The starting design was a 67-residue helical minibinder modelled against thioredoxin from Haloferacales. All structures and binding effects described here came from computational prediction, not from experiments.

Target sequence: MTVRLKDFYADWCGPCKTQDPILEELEEDYPEVSFEKVNVDEEQDVANQYQVRSLPTLVVENDDGVVDRFVGVTQREDIEDALAQAGA

Starting binder sequence: SSEKARIFIEFAKKHPDDKEGLLELARELGGSELTANLFESQYEENFGRTPEEFMDFLESFARNVFN

Predicted starting complex, target first:
Amino acid sequence: MTVRLKDFYADWCGPCKTQDPILEELEEDYPEVSFEKVNVDEEQDVANQYQVRSLPTLVVENDDGVVDRFVGVTQREDIEDALAQAGA
Amino acid sequence: SSEKARIFIEFAKKHPDDKEGLLELARELGGSELTANLFESQYEENFGRTPEEFMDFLESFARNVFN
């Protein structure tokens, strides 16, 4: 099972900067998970596809589809629960 | 910076409290509906900050979106 986390952000989004160190630590601890950053100003079609309406938005998905979705700054514990649920 | 970013920033300096005016201007300058929706959400998140921090947010938005 391929587990992915998409981090939808913008360079002008203050809360996104608060989220960044949390995801950087998770990336070190979960090398098997694909962490993908999606700049909504550069990839508006992807942001529209995932119906992103607020930042930051995190989407955890696997080969079966979206497992969980978080809006706003999300703590490590909640992200880890979603990663485990996705198969990580 | 682009002429569009400058127009937005000059309006924002005069009318920082005018959320609907800022949204309308962003759309007129070519911002997508996605961009406008995200700006509105971030505007509300930034509303309680110091005047300088709030203007930094508005300027950063303009410079990143209206290249």

The binder engaged the target mainly through its third and fourth helices. Binder residues Leu38, Gln42, Phe57, Ser60, Phe61, Asn64 and Val65 gathered around target Trp12, a loop residue. Leu38 also reached target Val40 and the Arg53–Leu55 loop, where Ser41 and Gln42 made hydrogen bonds. Along a target helix, binder Leu34 lay against Gln44 and Ala47, while Ser32 and Thr35 hydrogen-bonded to Gln44.

Each round altered the working design, the best one so far, and was compared with it. All substitutions refer to the binder.

## Round 1: L38D/Q42M/F57Y/N64H

All four original residues touched target Trp12, and Gln42 also bonded to the backbone of target Leu55. The variant was expected to be a weaker binder. It could not be placed reliably. Burying a charge at position 38 may have hurt, but no single substitution could be blamed.

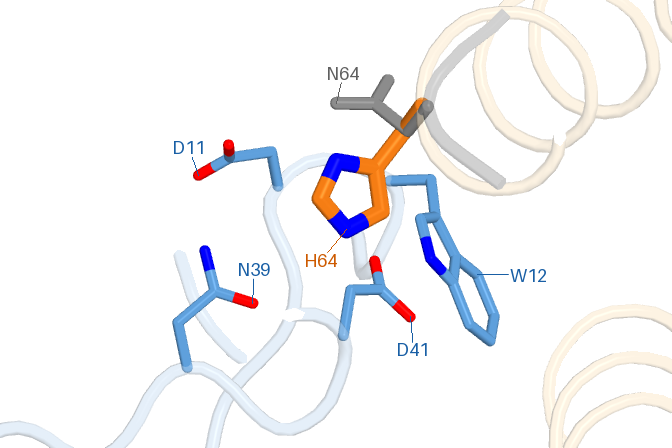
N64H overlaid on the earlier pose near target Asp11, Trp12 and Asp41, with the old side chain gray, the new one orange and target residues blue. Only one of the repeated predictions is pictured each time, with dashes for its possible hydrogen bonds; the text follows the consensus of the predictions, so the two can differ.

## Round 2: L34E

Leu34, in helix 3, rested on target Gln44 and Ala47. With glutamate there, a much weaker binder was expected. No dependable pose emerged, perhaps because a carboxylate suited the nonpolar surface of Ala47 poorly.

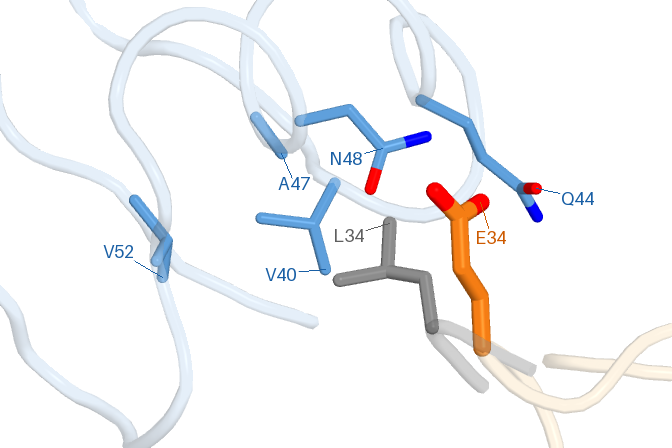
L34E overlaid on the earlier pose near target Gln44, Ala47 and Asn48.

## Round 3: L34Q

The same leucine, beside target Gln44 and Ala47, became glutamine. This variant was expected to bind much more weakly. Its placement was uncertain, and since a neutral amide fared like glutamate, the lost hydrophobic contact probably mattered more than charge.

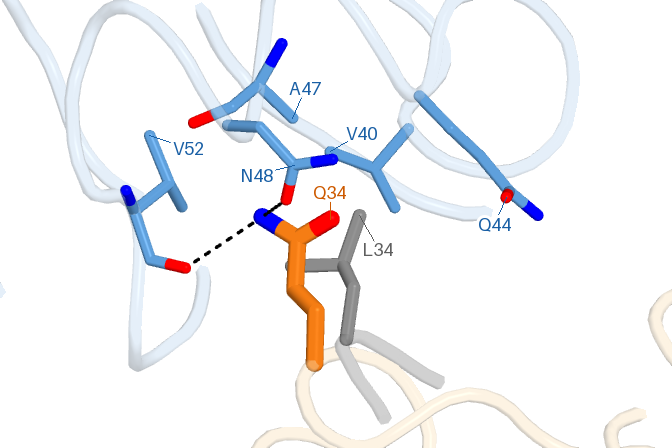
L34Q near target Gln44, Ala47 and Asn48.

## Round 4: T35R

Thr35, in helix 3, hydrogen-bonded to target Gln44. Arginine was expected to make the design a weaker binder. The docking became unreliable, possibly because the long side chain could not reproduce threonine's short-range bond.

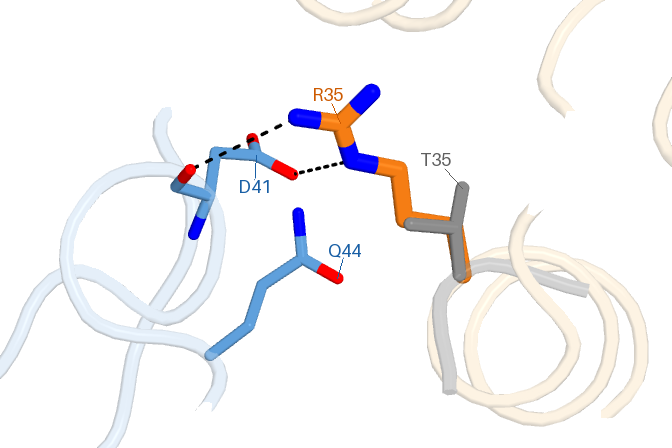
T35R beside target Asp41 and Gln44.

## Round 5: N64R

Asn64, in helix 4, lay against target Trp12. The prediction for arginine was a much weaker binder. The complex was poorly defined, and the bulky, charged side chain may have crowded the tryptophan.

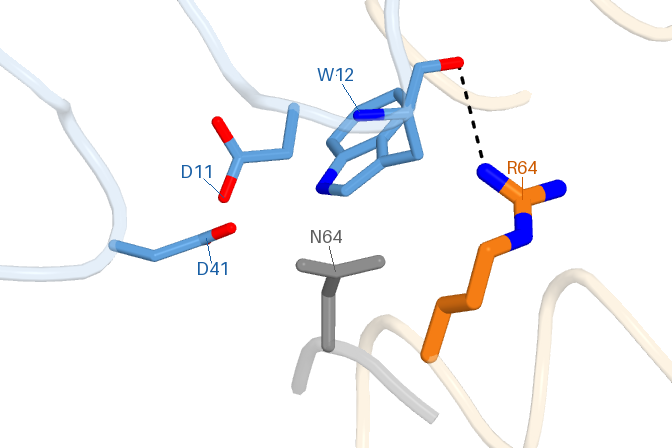
N64R near target Asp11, Trp12 and Asp41.

## Round 6: F57I

Phe57, also in helix 4, contacted target Trp12. Its replacement was expected to yield a far weaker binder. No clear binding mode remained, suggesting that a branched aliphatic group could not stand in for the flat ring.

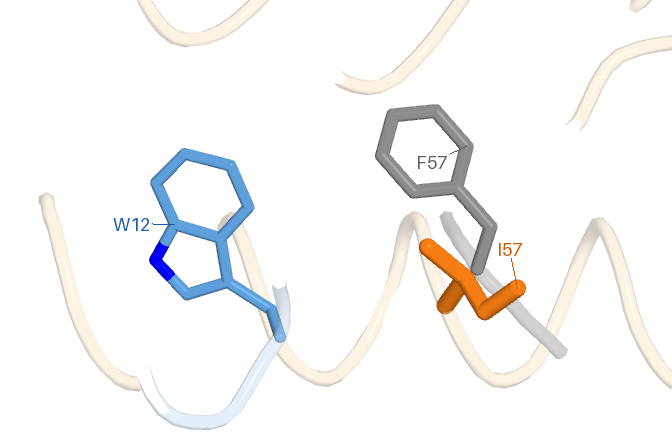
F57I beside target Trp12.

## Round 7: L34N/L38M/S41N/F61Q

Leu34 touched the target helix, Leu38 and Phe61 met target Trp12, and Ser41 bonded to target Ser54. Together, the substitutions gave what was expected to be a much weaker binder. Its position was unresolved. Making positions 34 and 61 polar was a plausible cause, though not an isolated one.

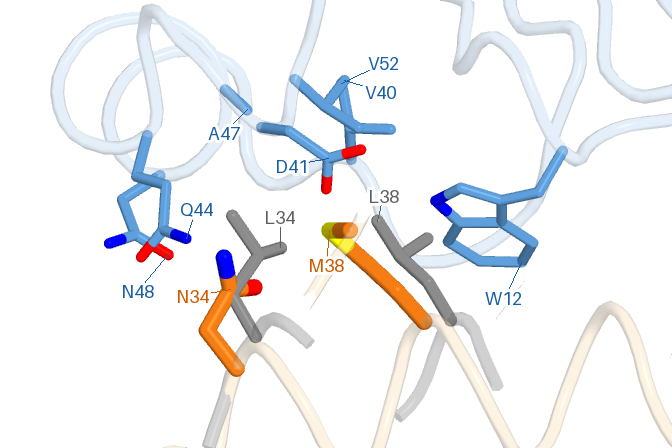
L38M and L34N overlaid on the earlier pose near target Trp12, Val40, Gln44 and Ala47.

## Round 8: L38S

Leu38, in helix 3, bridged target Trp12, Val40 and the Arg53–Leu55 loop. Far weaker binding was expected with serine. No trustworthy pose was found, probably because the small polar group left the centre of the interface unfilled.

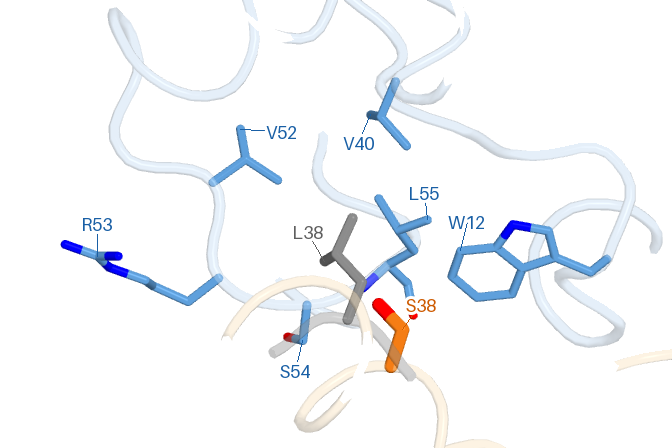
L38S among target Trp12, Val40 and Arg53–Leu55.

## Round 9: E45Q

Glu45, in helix 3, had no lasting contact with the target. The glutamine variant was expected to be a stronger binder and became the working design. Gln45 hydrogen-bonded to target Ser54, although removing a negative charge beside an acidic target may have mattered more than that bond.

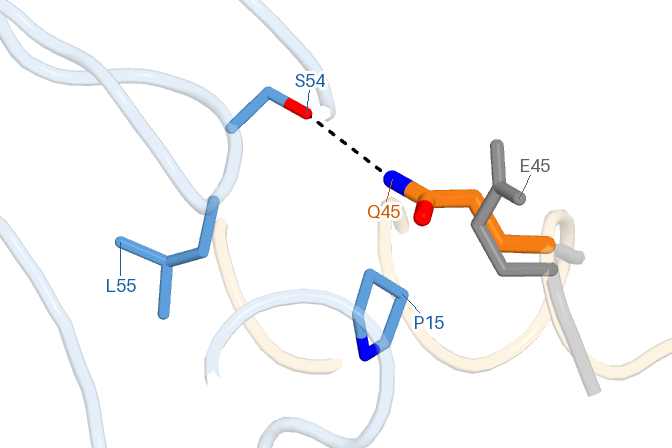
E45Q near target Pro15, Ser54 and Leu55.

## Round 10: V65K

Val65, near the end of helix 4, touched target Trp12. Lysine was expected to produce a much weaker binder. The arrangement became uncertain, perhaps because a flexible, charged chain disturbed the nonpolar surroundings of the tryptophan.

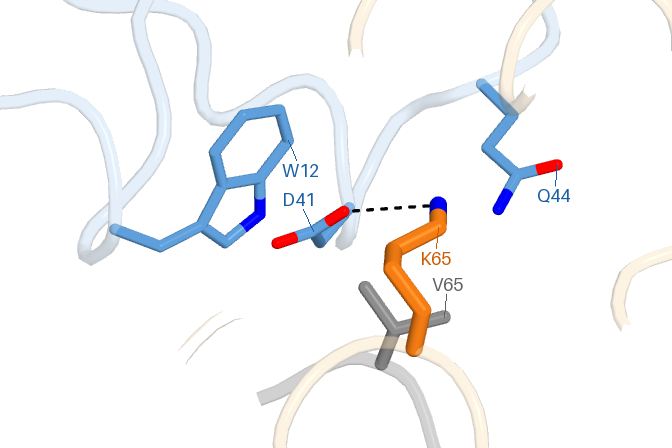
V65K near target Trp12, Asp41 and Gln44.

## Round 11: S60D

Ser60, in helix 4, sat against target Trp12. A weaker binder was expected from this substitution. Asp60 kept the contact, so the cost may have come from its charge, close to target Asp11.

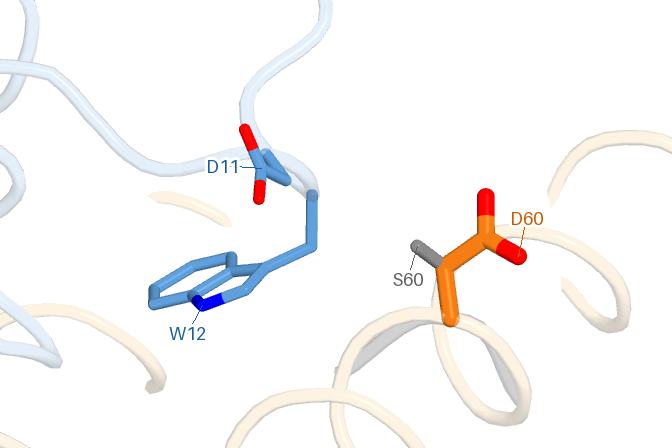
S60D beside target Asp11 and Trp12.

## Round 12: G31A

Gly31, in the loop before helix 3, made no consistent target contact. The alanine variant was expected to be a much stronger binder and was carried forward. Ala31 formed no steady contact either, so contacts did not explain the gain. It may have stiffened the loop leading into the binding helix.

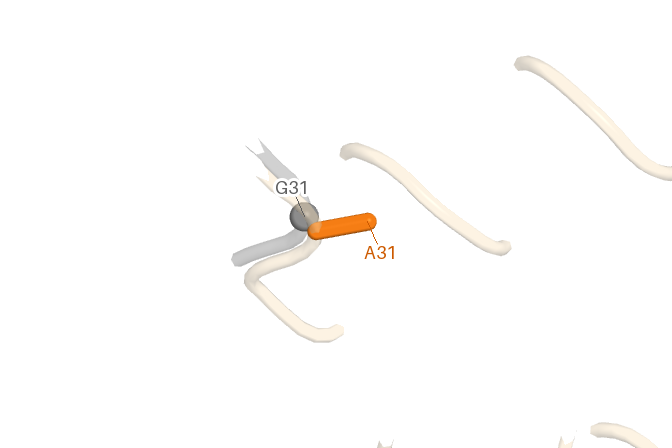
G31A, with no target residue close enough to be drawn.

## Round 13: A36L/N46T/P51I/N64S

Ala36 and Asn46 in helix 3 and Pro51 in helix 4 had no regular target contacts, whereas Asn64 touched target Trp12. The combination, expected to be a stronger binder, became the working design. Leu36, Thr46 and Ile51 gained no steady contacts, and Ser64 only grazed target Asp11, Trp12 and Asp41. Gln42 lost its bond to the target Leu55 backbone. The contacts thus offered no explanation, and no substitution could be credited alone.

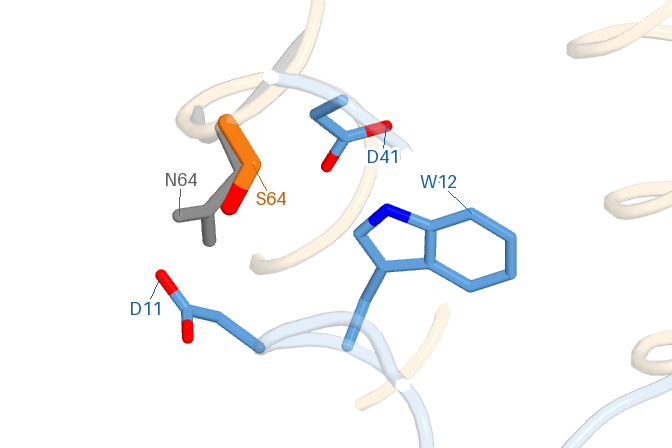
N64S near target Asp11, Trp12 and Asp41.

## Round 14: L34E

Leu34 now touched target Asn48 as well as Gln44 and Ala47. In this background, glutamate was again expected to give a much weaker binder. Glu34 retained only the Asn48 contact, supporting the inference that this helix needed a nonpolar partner.

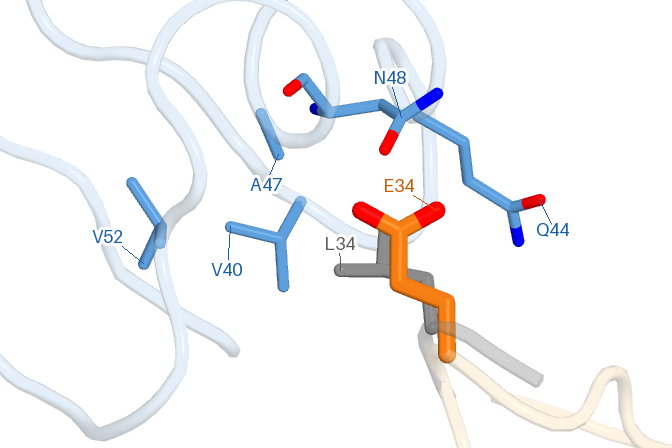
L34E near target Gln44, Ala47 and Asn48.

## Round 15: T35R/Q45I/S60A/F66L

Thr35 bonded to target Gln44, Gln45 by now only brushed target Pro15, Ser54 and Leu55, and Ser60 met target Trp12. Phe66, in the tail, had no stable contact. The variant was expected to be a far weaker binder.

Arg35 formed a salt bridge and a backbone hydrogen bond with target Asp41, Ile45 remained marginal, Ala60 still met Trp12 and Leu66 stayed clear. Gln42 regained its backbone bond and Val65 a contact with Trp12. However, the bond from position 35 to Gln44 disappeared, as did the Leu34 contact with Asn48. These losses may have outweighed the gains, though the substitutions could not be separated.

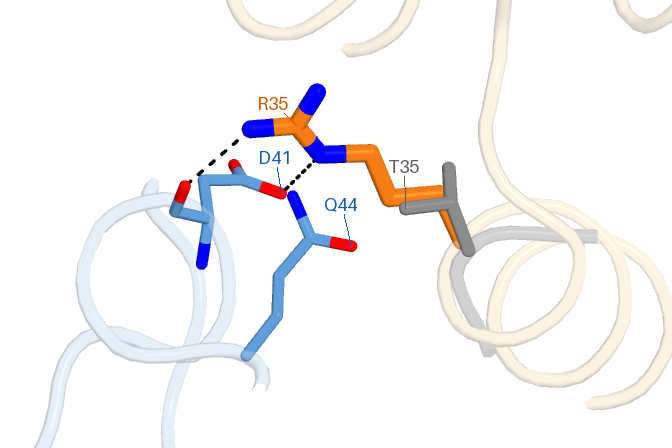
T35R beside target Asp41 and Gln44.

## Round 16: Q45V

Gln45 lightly touched target Pro15, Ser54 and Leu55. With valine, the design was expected to be about as strong a binder, and glutamine was kept. Val45 only skimmed Pro15, suggesting that the amide was dispensable and that the earlier gain came from removing glutamate.

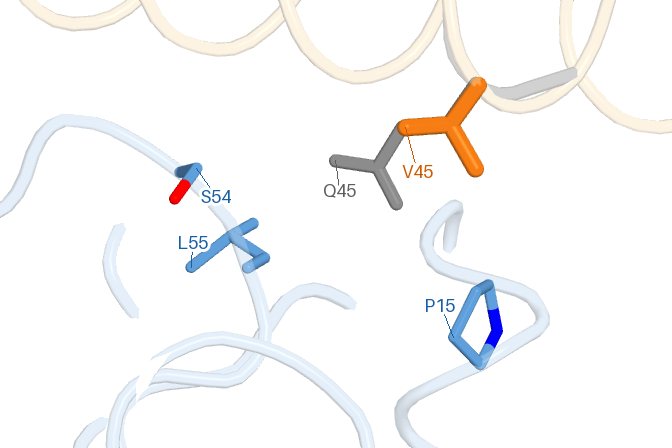
Q45V near target Pro15, Ser54 and Leu55.

## Round 17: F61I

Phe61, in helix 4, rested against target Trp12. Isoleucine was expected to leave a much weaker binder. Ile61 still reached the tryptophan, but Leu34 lost contact with target Asn48. The aromatic ring probably fitted better and may have helped position the binder.

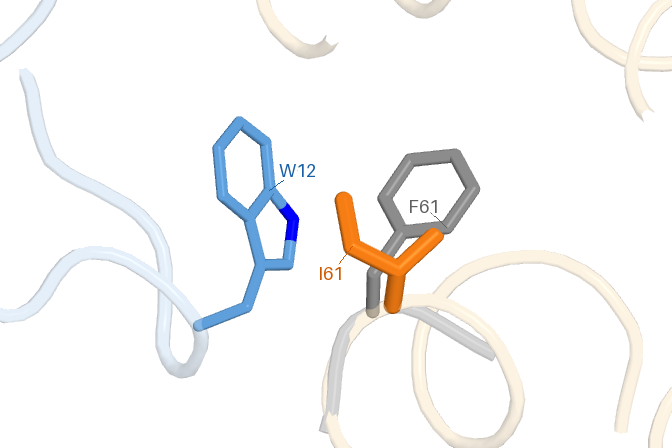
F61I beside target Trp12.

## Round 18: L38T/F39I/F57V/S64V

Leu38 and Phe57 lay firmly against target Trp12, while Phe39 and Ser64 touched it only lightly. The expectation was a far weaker binder. It lacked a reliable pose. Shrinking positions 38 and 57 had each been costly before, which made them likely contributors.

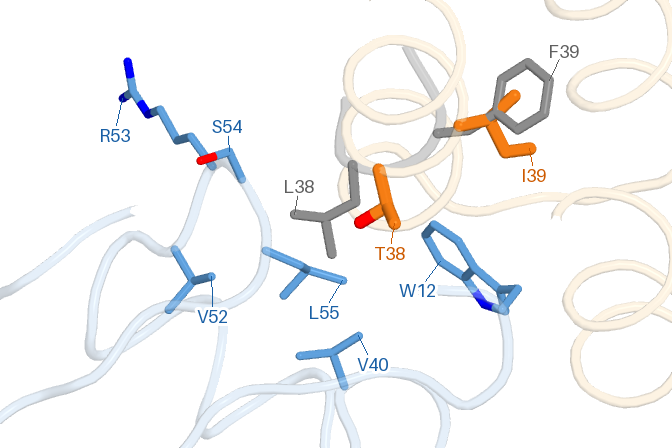
L38T and F39I overlaid on the earlier pose near target Trp12, Val40 and Val52–Leu55.

## Round 19: S41T

Ser41, in helix 3, sat against target Ser54. The threonine variant was expected to be a weaker binder. Thr41 kept that contact and bonded to the backbone of target Arg53, but Leu34 lost target Ala47. The added methyl group may have nudged the helix out of position.

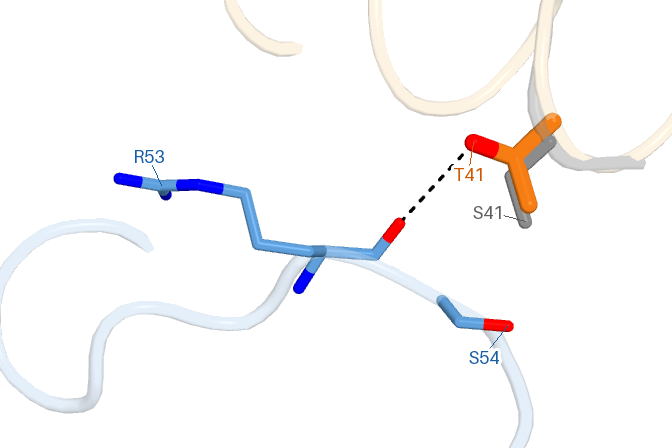
S41T beside target Arg53 and Ser54.

## What the predictions favored

The best design came from round 13 and carried G31A/A36L/E45Q/N46T/P51I/N64S. It was expected to be a much stronger binder than the starting design, and its interface was modelled with confidence.

Final binder sequence: SSEKARIFIEFAKKHPDDKEGLLELARELGASELTLNLFESQYEQTFGRTIEEFMDFLESFARSVFN

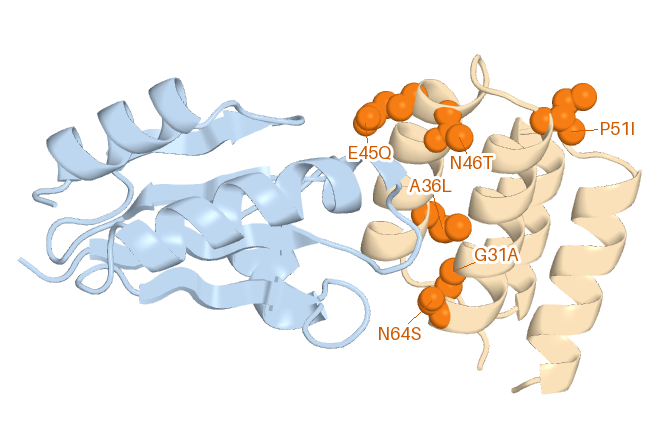
The final complex, with the target pale blue, the binder pale orange and side chains that differ from the start shown as orange spheres.

The predictions favored enclosing target Trp12 with aromatic rings at binder positions 57 and 61 and leucine at 38, which also spanned target Val40 and Val52–Leu55. Binder Gln42 and a small, neutral residue at 60 completed that site. The target helix bearing Gln44, Ala47 and Asn48 called for leucine at binder position 34, with Ser32 and Thr35 hydrogen-bonding to Gln44. Facing target Ser54, serine was preferred to threonine at 41, and either neutral glutamine or valine served at 45. Away from the interface, alanine was strongly preferred to glycine at 31.

The models disfavored polar residues at binder positions 34 and 38, isoleucine in place of either aromatic ring, arginine at 35, and charges near target Trp12 at 60, 64 or 65. New hydrogen bonds or salt bridges did not raise predicted binding in variants that also lost part of Leu34's contact with the target helix.